Researcher: The target is a hemerythrin-like domain-containing protein: MHGKTTNKDPDNGTGPFPPLNVLRDERRSLAWLCKAHEEQLALCSELEEVADSLPASINRQKCIYAAKALGPLIKGVHHYEETVLFPWIETALSETPRLHDTLDRLKFEHFEDECFAEELTDALLKLGSGIPVNMEAVGYMLRGFFEGMRRHIAFEREYLLPQIPSDAAATGPN

The starting design is a 68-residue minibinder: GLKEEVKRGVEEAKRVSKDPRVENFLRYVEALLNSADSLSPEEAREALMRARKFLAVLIAAYEFAKRQ

Predicted complex (target, then binder):
Amino acid sequence: MHGKTTNKDPDNGTGPFPPLNVLRDERRSLAWLCKAHEEQLALCSELEEVADSLPASINRQKCIYAAKALGPLIKGVHHYEETVLFPWIETALSETPRLHDTLDRLKFEHFEDECFAEELTDALLKLGSGIPVNMEAVGYMLRGFFEGMRRHIAFEREYLLPQIPSDAAATGPN
Amino acid sequence: GLKEEVKRGVEEAKRVSKDPRVENFLRYVEALLNSADSLSPEEAREALMRARKFLAVLIAAYEFAKRQ
Repeated sequence: MHGKTTNKDPDNGTGPFPPLNVLRDERRSLAWLCKAHEEQLALCSELEEVADSLPASINRQKCIYAAKALGPLIKGVHHYEETVLFPWIETALSETPRLHDTLDRLKFEHFEDECFAEELTDALLKLGSGIPVNMEAVGYMLRGFFEGMRRHIAFEREYLLPQIPSDAAATGPN
Repeated sequence: GLKEEVKRGVEEAKRVSKDPRVENFLRYVEALLNSADSLSPEEAREALMRARKFLAVLIAAYEFAKRQ
């Protein structure tokens, strides 16, 4: 499934980055981030469907769509988190033990996932174009990626962000 | 050659990282090494060349992170 963030129209031809309607929003906030995380999780579900269908069938259009959306989406989220969210969290949770280590780990995971996204993009383009790939191997790469992304987002949403005092959370980093 | 370089890269990456993300990528590379014959020689070479470059980037990043 792809299309605009509002899900009003499935559109394969609107632009190069249909799940990126969130990234075209010039106002970045915690509300924006929540929507962006939802789009990342939706993409993880699309990648899981691709992995589950291998080797028996390939939805080529879905593969190409995911390949084009993957890098820009995660880089946009990572940029906001590293330049806006994490610095704000350091201020809001300045007395939290080991916070710097935690944020450094999250930034390193961002770097890893951007690198893995590049390799996965190449594999997805080949799958979508009918170019031979080792499908079992691609399955490992897909599963490693979406499982890691889910854990990363869950950590942020379930453990990191809830520690922020509710009055600070209502104001946000903007 | 290329296969041996990639095999060494896999072993080095295993030494520097236990991250599940890396472990799953190494399974991908090992599958390429074990079944490269299912691809044309050119396709297999291309895939292994990409893997070699990526392994080098990962290993360097982990080594840098350890020095911090």

How does it sit?

Modeller: All the structures and binding outcomes here are computed predictions, not measurements. The binder's second helix lies against target Ala137, Tyr140, Met141 and Gly144, and its third runs along the target helix bearing Phe108, Phe116 and Glu119. The loop before the second helix also reaches the target.

Researcher: What happens on changing binder tyrosine 62 to phenylalanine?

Modeller: This third-helix tyrosine rests against target Phe108 and hydrogen-bonds to Glu112. Predicted affinity falls, so the start remains the current lead. Phenylalanine makes no lasting target contact, suggesting that the hydroxyl holds the ring in place in this pose.

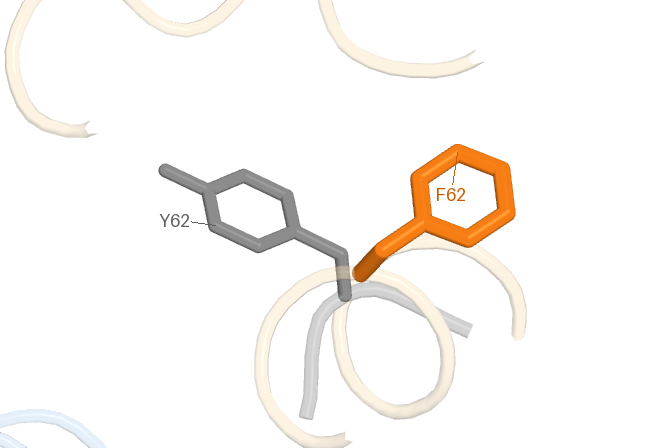
Tyrosine 62 (gray) to phenylalanine (orange), with the old binder overlaid on the new pose and no target residue (otherwise blue) near enough to draw. The close-ups each come from a single predicted structure, whose polar contacts are dashed; the text goes by what most predictions agree on, which may be fewer bonds.

Researcher: And glutamate 43 to valine?

Modeller: Glu43, in the third helix, touches target Pro132. Predicted affinity falls sharply, and the change is dropped. The variant cannot be placed reliably, so contacts offer no explanation. Valine's branched side chain may destabilize the helix.

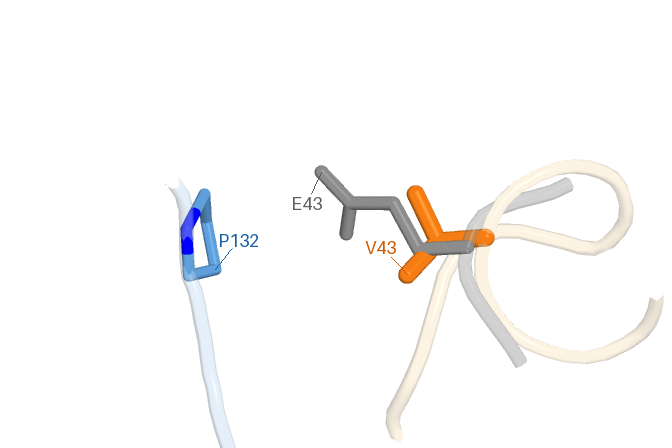
Glutamate 43 to valine near target Pro132, with the variant overlaid on the earlier pose.

Researcher: What about phenylalanine 54 to methionine?

Modeller: The ring projects from the third helix onto target Cys115, Phe116 and Glu119. There is a large rise in predicted affinity, making this the current lead. Methionine still meets Cys115 and Glu119, and its flexible, nonpolar chain probably fits there more easily than a rigid ring.

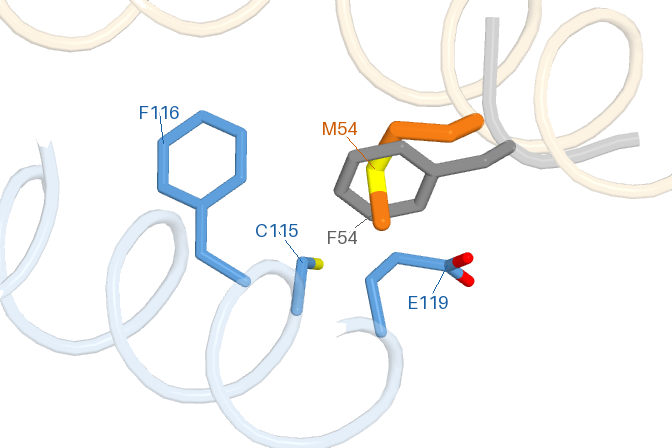
Phenylalanine 54 to methionine, with target Cys115, Phe116 and Glu119.

Researcher: How does arginine 21 to threonine fare?

Modeller: This loop arginine forms salt bridges with target Glu109 and Asp113, touches Glu112 and Phe116, and hydrogen-bonds to the Gly148 backbone. Predicted affinity rises, and the change is kept. The binder shifts, with Thr21 hydrogen-bonding to target Arg151 and binder Asn24 to target Glu147. Binder Leu39 loses its contacts, but binder Asp19 escapes the like charge of target Glu112. The gain may owe more to this new seating than to threonine itself.

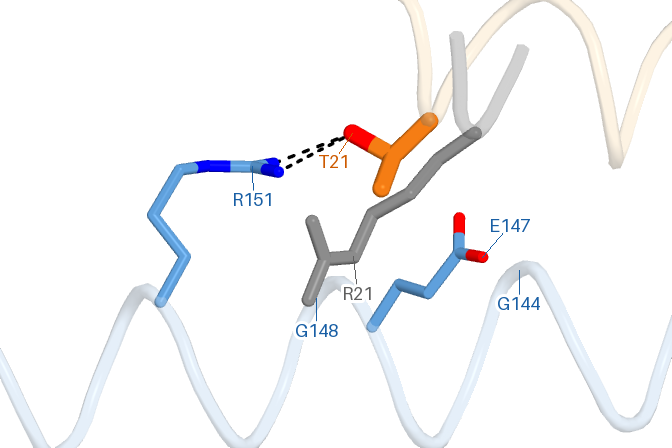
Arginine 21 to threonine near target Glu147, Gly148 and Arg151, with the old binder overlaid on the new pose.

Researcher: What comes of phenylalanine 25 to proline?

Modeller: Phe25, in the second helix, lies against target Phe116, Met141 and Gly144. Predicted affinity holds about level, so phenylalanine stays. Proline keeps the Phe116 and Gly144 contacts. It often disrupts helices, but may be tolerated this near the start of one.

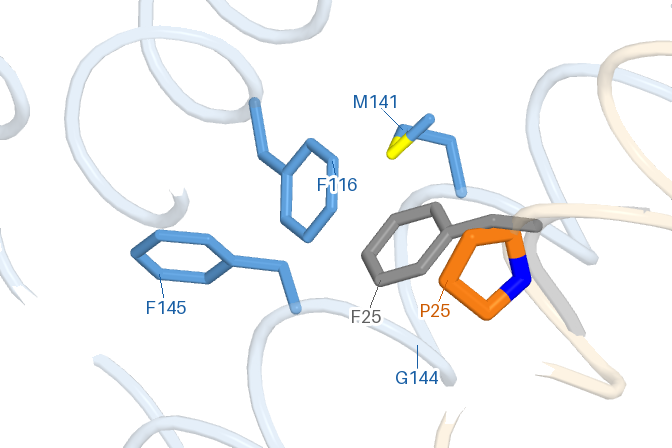
Phenylalanine 25 to proline, with target Phe116, Met141, Gly144 and Phe145.

Researcher: And phenylalanine 64 to methionine?

Modeller: Late in the third helix, Phe64 covers target Asp104, Arg105 and Phe108. Predicted affinity falls steeply, and the current lead stands. Methionine reaches Asp104 and Phe108 but loses Arg105. This patch seems to prefer a broad aromatic face, although the same change helps at binder position 54.

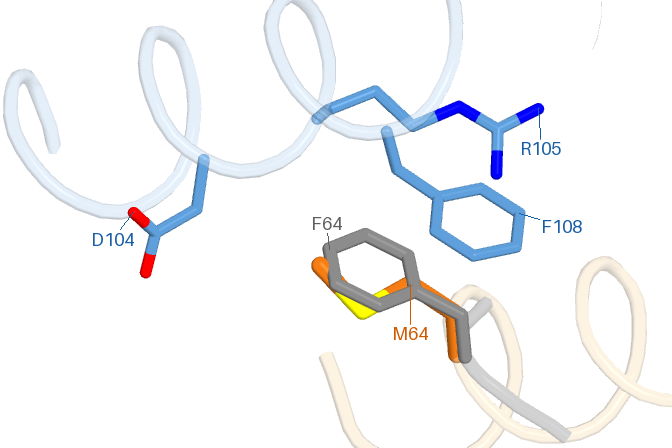
Phenylalanine 64 to methionine beside target Asp104, Arg105 and Phe108.

Researcher: What does alanine 60 to leucine do?

Modeller: Ala60, also in the third helix, only grazes target Phe108. The trial brings a large fall in predicted affinity, so alanine is retained. Leucine reaches target Phe111, but its bulk may disturb how the helices lie together. An added contact need not mean a better fit.

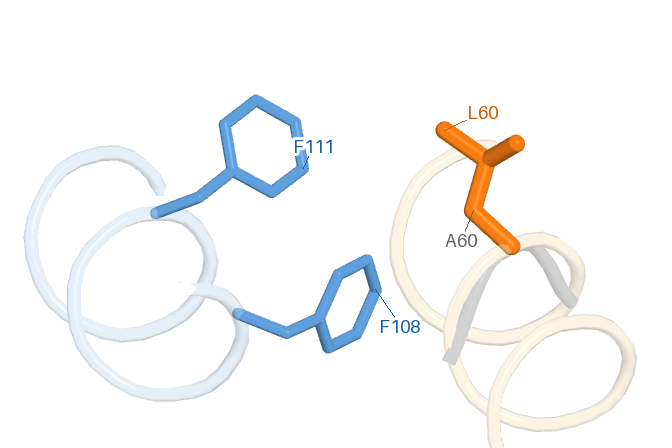
Alanine 60 to leucine, with target Phe108 and Phe111.

Researcher: How about phenylalanine 25 to histidine?

Modeller: In the current lead, that ring still meets target Phe116, Met141 and Gly144. Predicted affinity falls, and histidine is not kept. It trades Met141 for target Phe145, while binder Ala31 loses a backbone hydrogen bond to target Asn134. Since the smaller proline is tolerated, polarity in a nonpolar patch is a likelier cause than lost size.

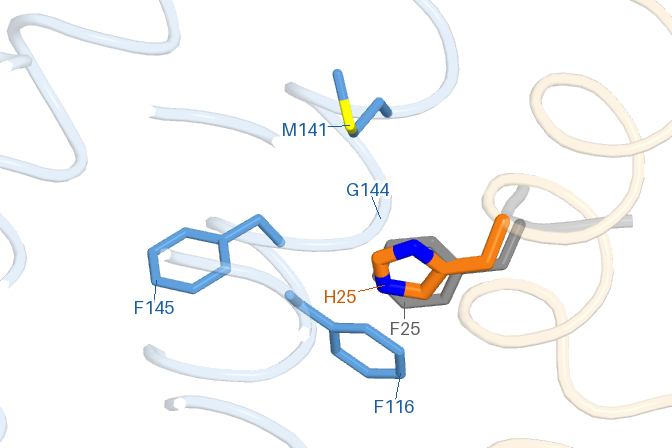
Phenylalanine 25 to histidine among target Phe116, Met141, Gly144 and Phe145.

Researcher: And alanine 13 to tyrosine?

Modeller: Ala13 sits in the first helix, without any persistent target contact. Predicted affinity rises, and this variant becomes the current lead. Tyrosine has no such contact either. Elsewhere, binder Thr21 gains a backbone hydrogen bond to target Arg151, and binder Tyr28 and Met54 engage target Glu119. The effect is presumably indirect, though those Glu119 contacts also appear in poorer variants and cannot explain it alone.

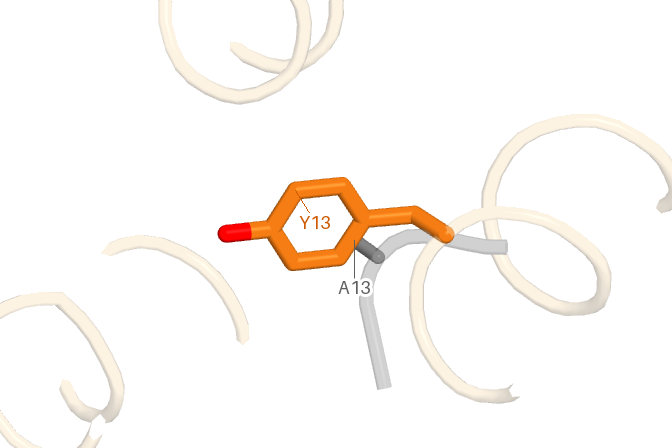
Alanine 13 to tyrosine, with no target residue close enough to show.

Researcher: What follows from asparagine 24 to tyrosine?

Modeller: From the second helix, Asn24 touches target Gly144 and hydrogen-bonds to Glu147. Predicted affinity hardly moves, so asparagine stays. Tyrosine spreads over target Tyr140, Arg143, Gly144 and Glu147, and the wider packing may just offset the lost hydrogen bond.

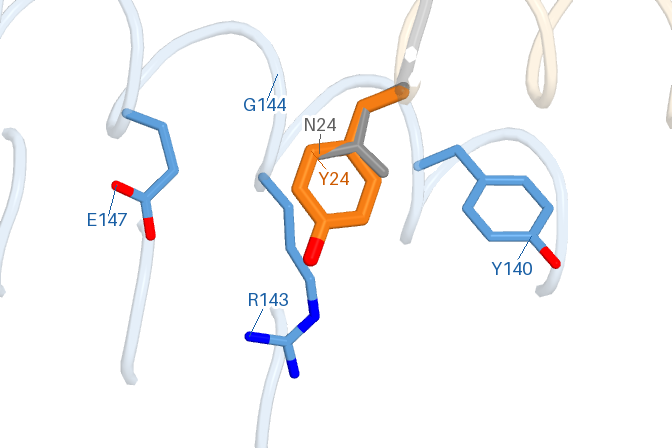
Asparagine 24 to tyrosine, with target Tyr140, Arg143, Gly144 and Glu147.

Researcher: What about arginine 27 to valine?

Modeller: Arg27, on the same helix, lies against target Tyr140. Here predicted affinity falls, leaving the current lead in place. Valine still touches Tyr140, but binder Ala31 loses target Glu136 and binder Leu32 loses target Ala137. Arginine's long chain probably covers the ring better and is more favorable in a helix.

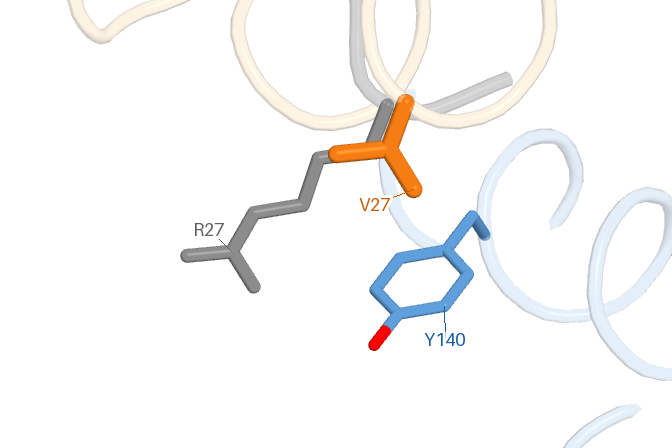
Arginine 27 to valine beside target Tyr140.

Researcher: And leucine 32 to asparagine?

Modeller: Leu32, further along the second helix, contacts target Ala137. Predicted affinity is about the same, and leucine remains. Asparagine only brushes target Asn134 and Ala137. Binder Tyr28 and Arg50 lose their polar links to target Glu119, while binder Lys53 comes against it. The interface apparently absorbs this rearrangement.

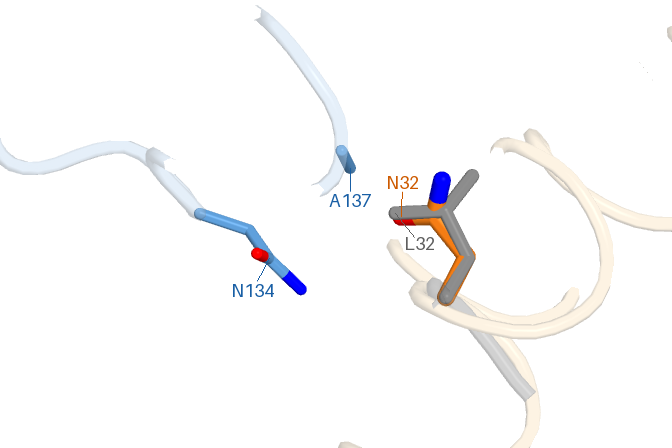
Leucine 32 to asparagine, with target Asn134 and Ala137.

Researcher: How does glutamate 46 to aspartate turn out?

Modeller: Glu46, in the third helix, forms a salt bridge with target Lys126. The change leaves predicted affinity essentially unaltered and is not carried forward. The shorter aspartate scarcely reaches the lysine, suggesting that the bridge contributes little, as is common for charge pairs exposed to water.

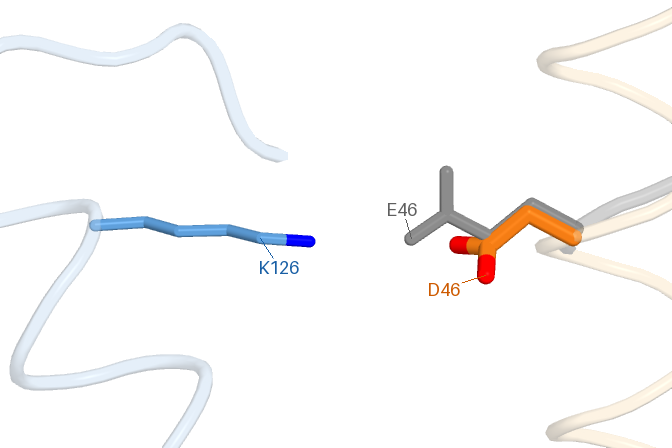
Glutamate 46 to aspartate near target Lys126.

Researcher: What happens with threonine 21 to arginine?

Modeller: The loop threonine rests against target Arg151, with a backbone hydrogen bond to it. Predicted affinity stays roughly level, so threonine is retained. Arginine keeps both interactions without recovering its original salt bridges. A backbone bond needs no particular side chain, which may be why either residue serves in this pose.

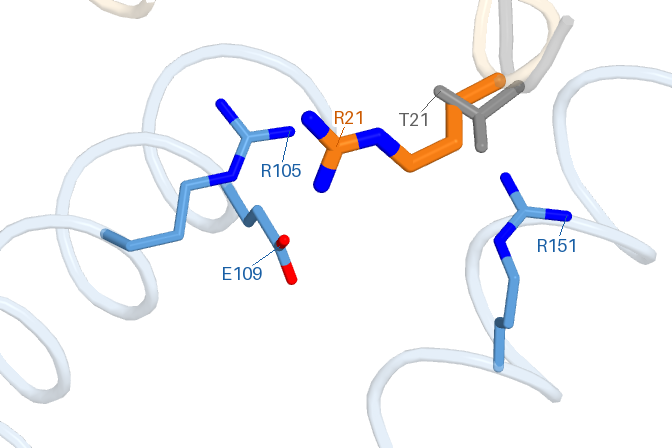
Threonine 21 to arginine, with target Arg105, Glu109 and Arg151.

Researcher: And alanine 61 to isoleucine?

Modeller: Ala61, in the third helix, touches target Phe108. No clear difference in predicted affinity results, and alanine stays. Isoleucine keeps Phe108 and adds target Glu112. There seems to be room here, but little reward for filling it.

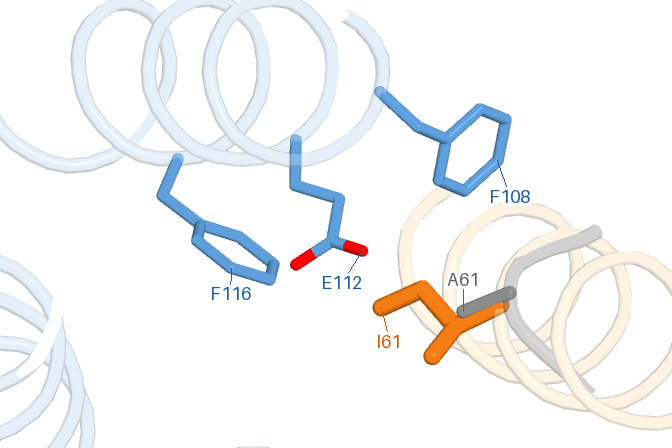
Alanine 61 to isoleucine beside target Phe108, Glu112 and Phe116.

Researcher: Which design comes out best overall?

Modeller: The one combining phenylalanine 54 to methionine, arginine 21 to threonine and alanine 13 to tyrosine. Its interface is confidently modelled, and its predicted affinity is far above the start's. Its sequence is: GLKEEVKRGVEEYKRVSKDPTVENFLRYVEALLNSADSLSPEEAREALMRARKMLAVLIAAYEFAKRQ

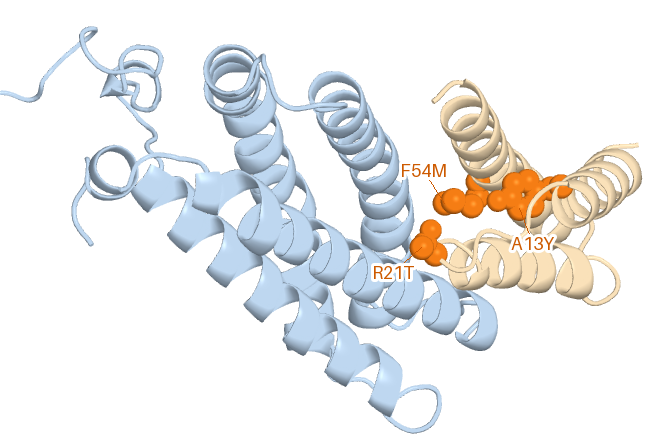
The final complex, with the target pale blue, the binder pale orange and side chains that differ from the start as orange spheres.

Researcher: So what does this target want from a binder?

Modeller: The predictions favor a nonpolar center over target Phe116 and Met141, supplied by a flexible methionine at binder position 54 and a nonpolar residue at 25, with Val57 alongside. Near target Phe108, they favor an aromatic ring at binder position 64 and a small residue at 60. Against target Tyr140, they prefer arginine to valine at 27. Away from the interface, tyrosine is preferred to alanine at 13.

Polar contacts surround that center: binder Tyr28 and Arg50 meet target Glu119, binder Asn24 meets target Glu147, and binder Thr21 meets target Arg151. These look more forgiving, and binder positions 24, 32, 46 and 61 each tolerate the alternative tried, as does 21 in the final pose.

The predictions argue most strongly against valine at 43, leucine at 60 and methionine at 64. They also disfavor histidine at 25 and, at least in the starting pose, removing the hydroxyl of binder Tyr62.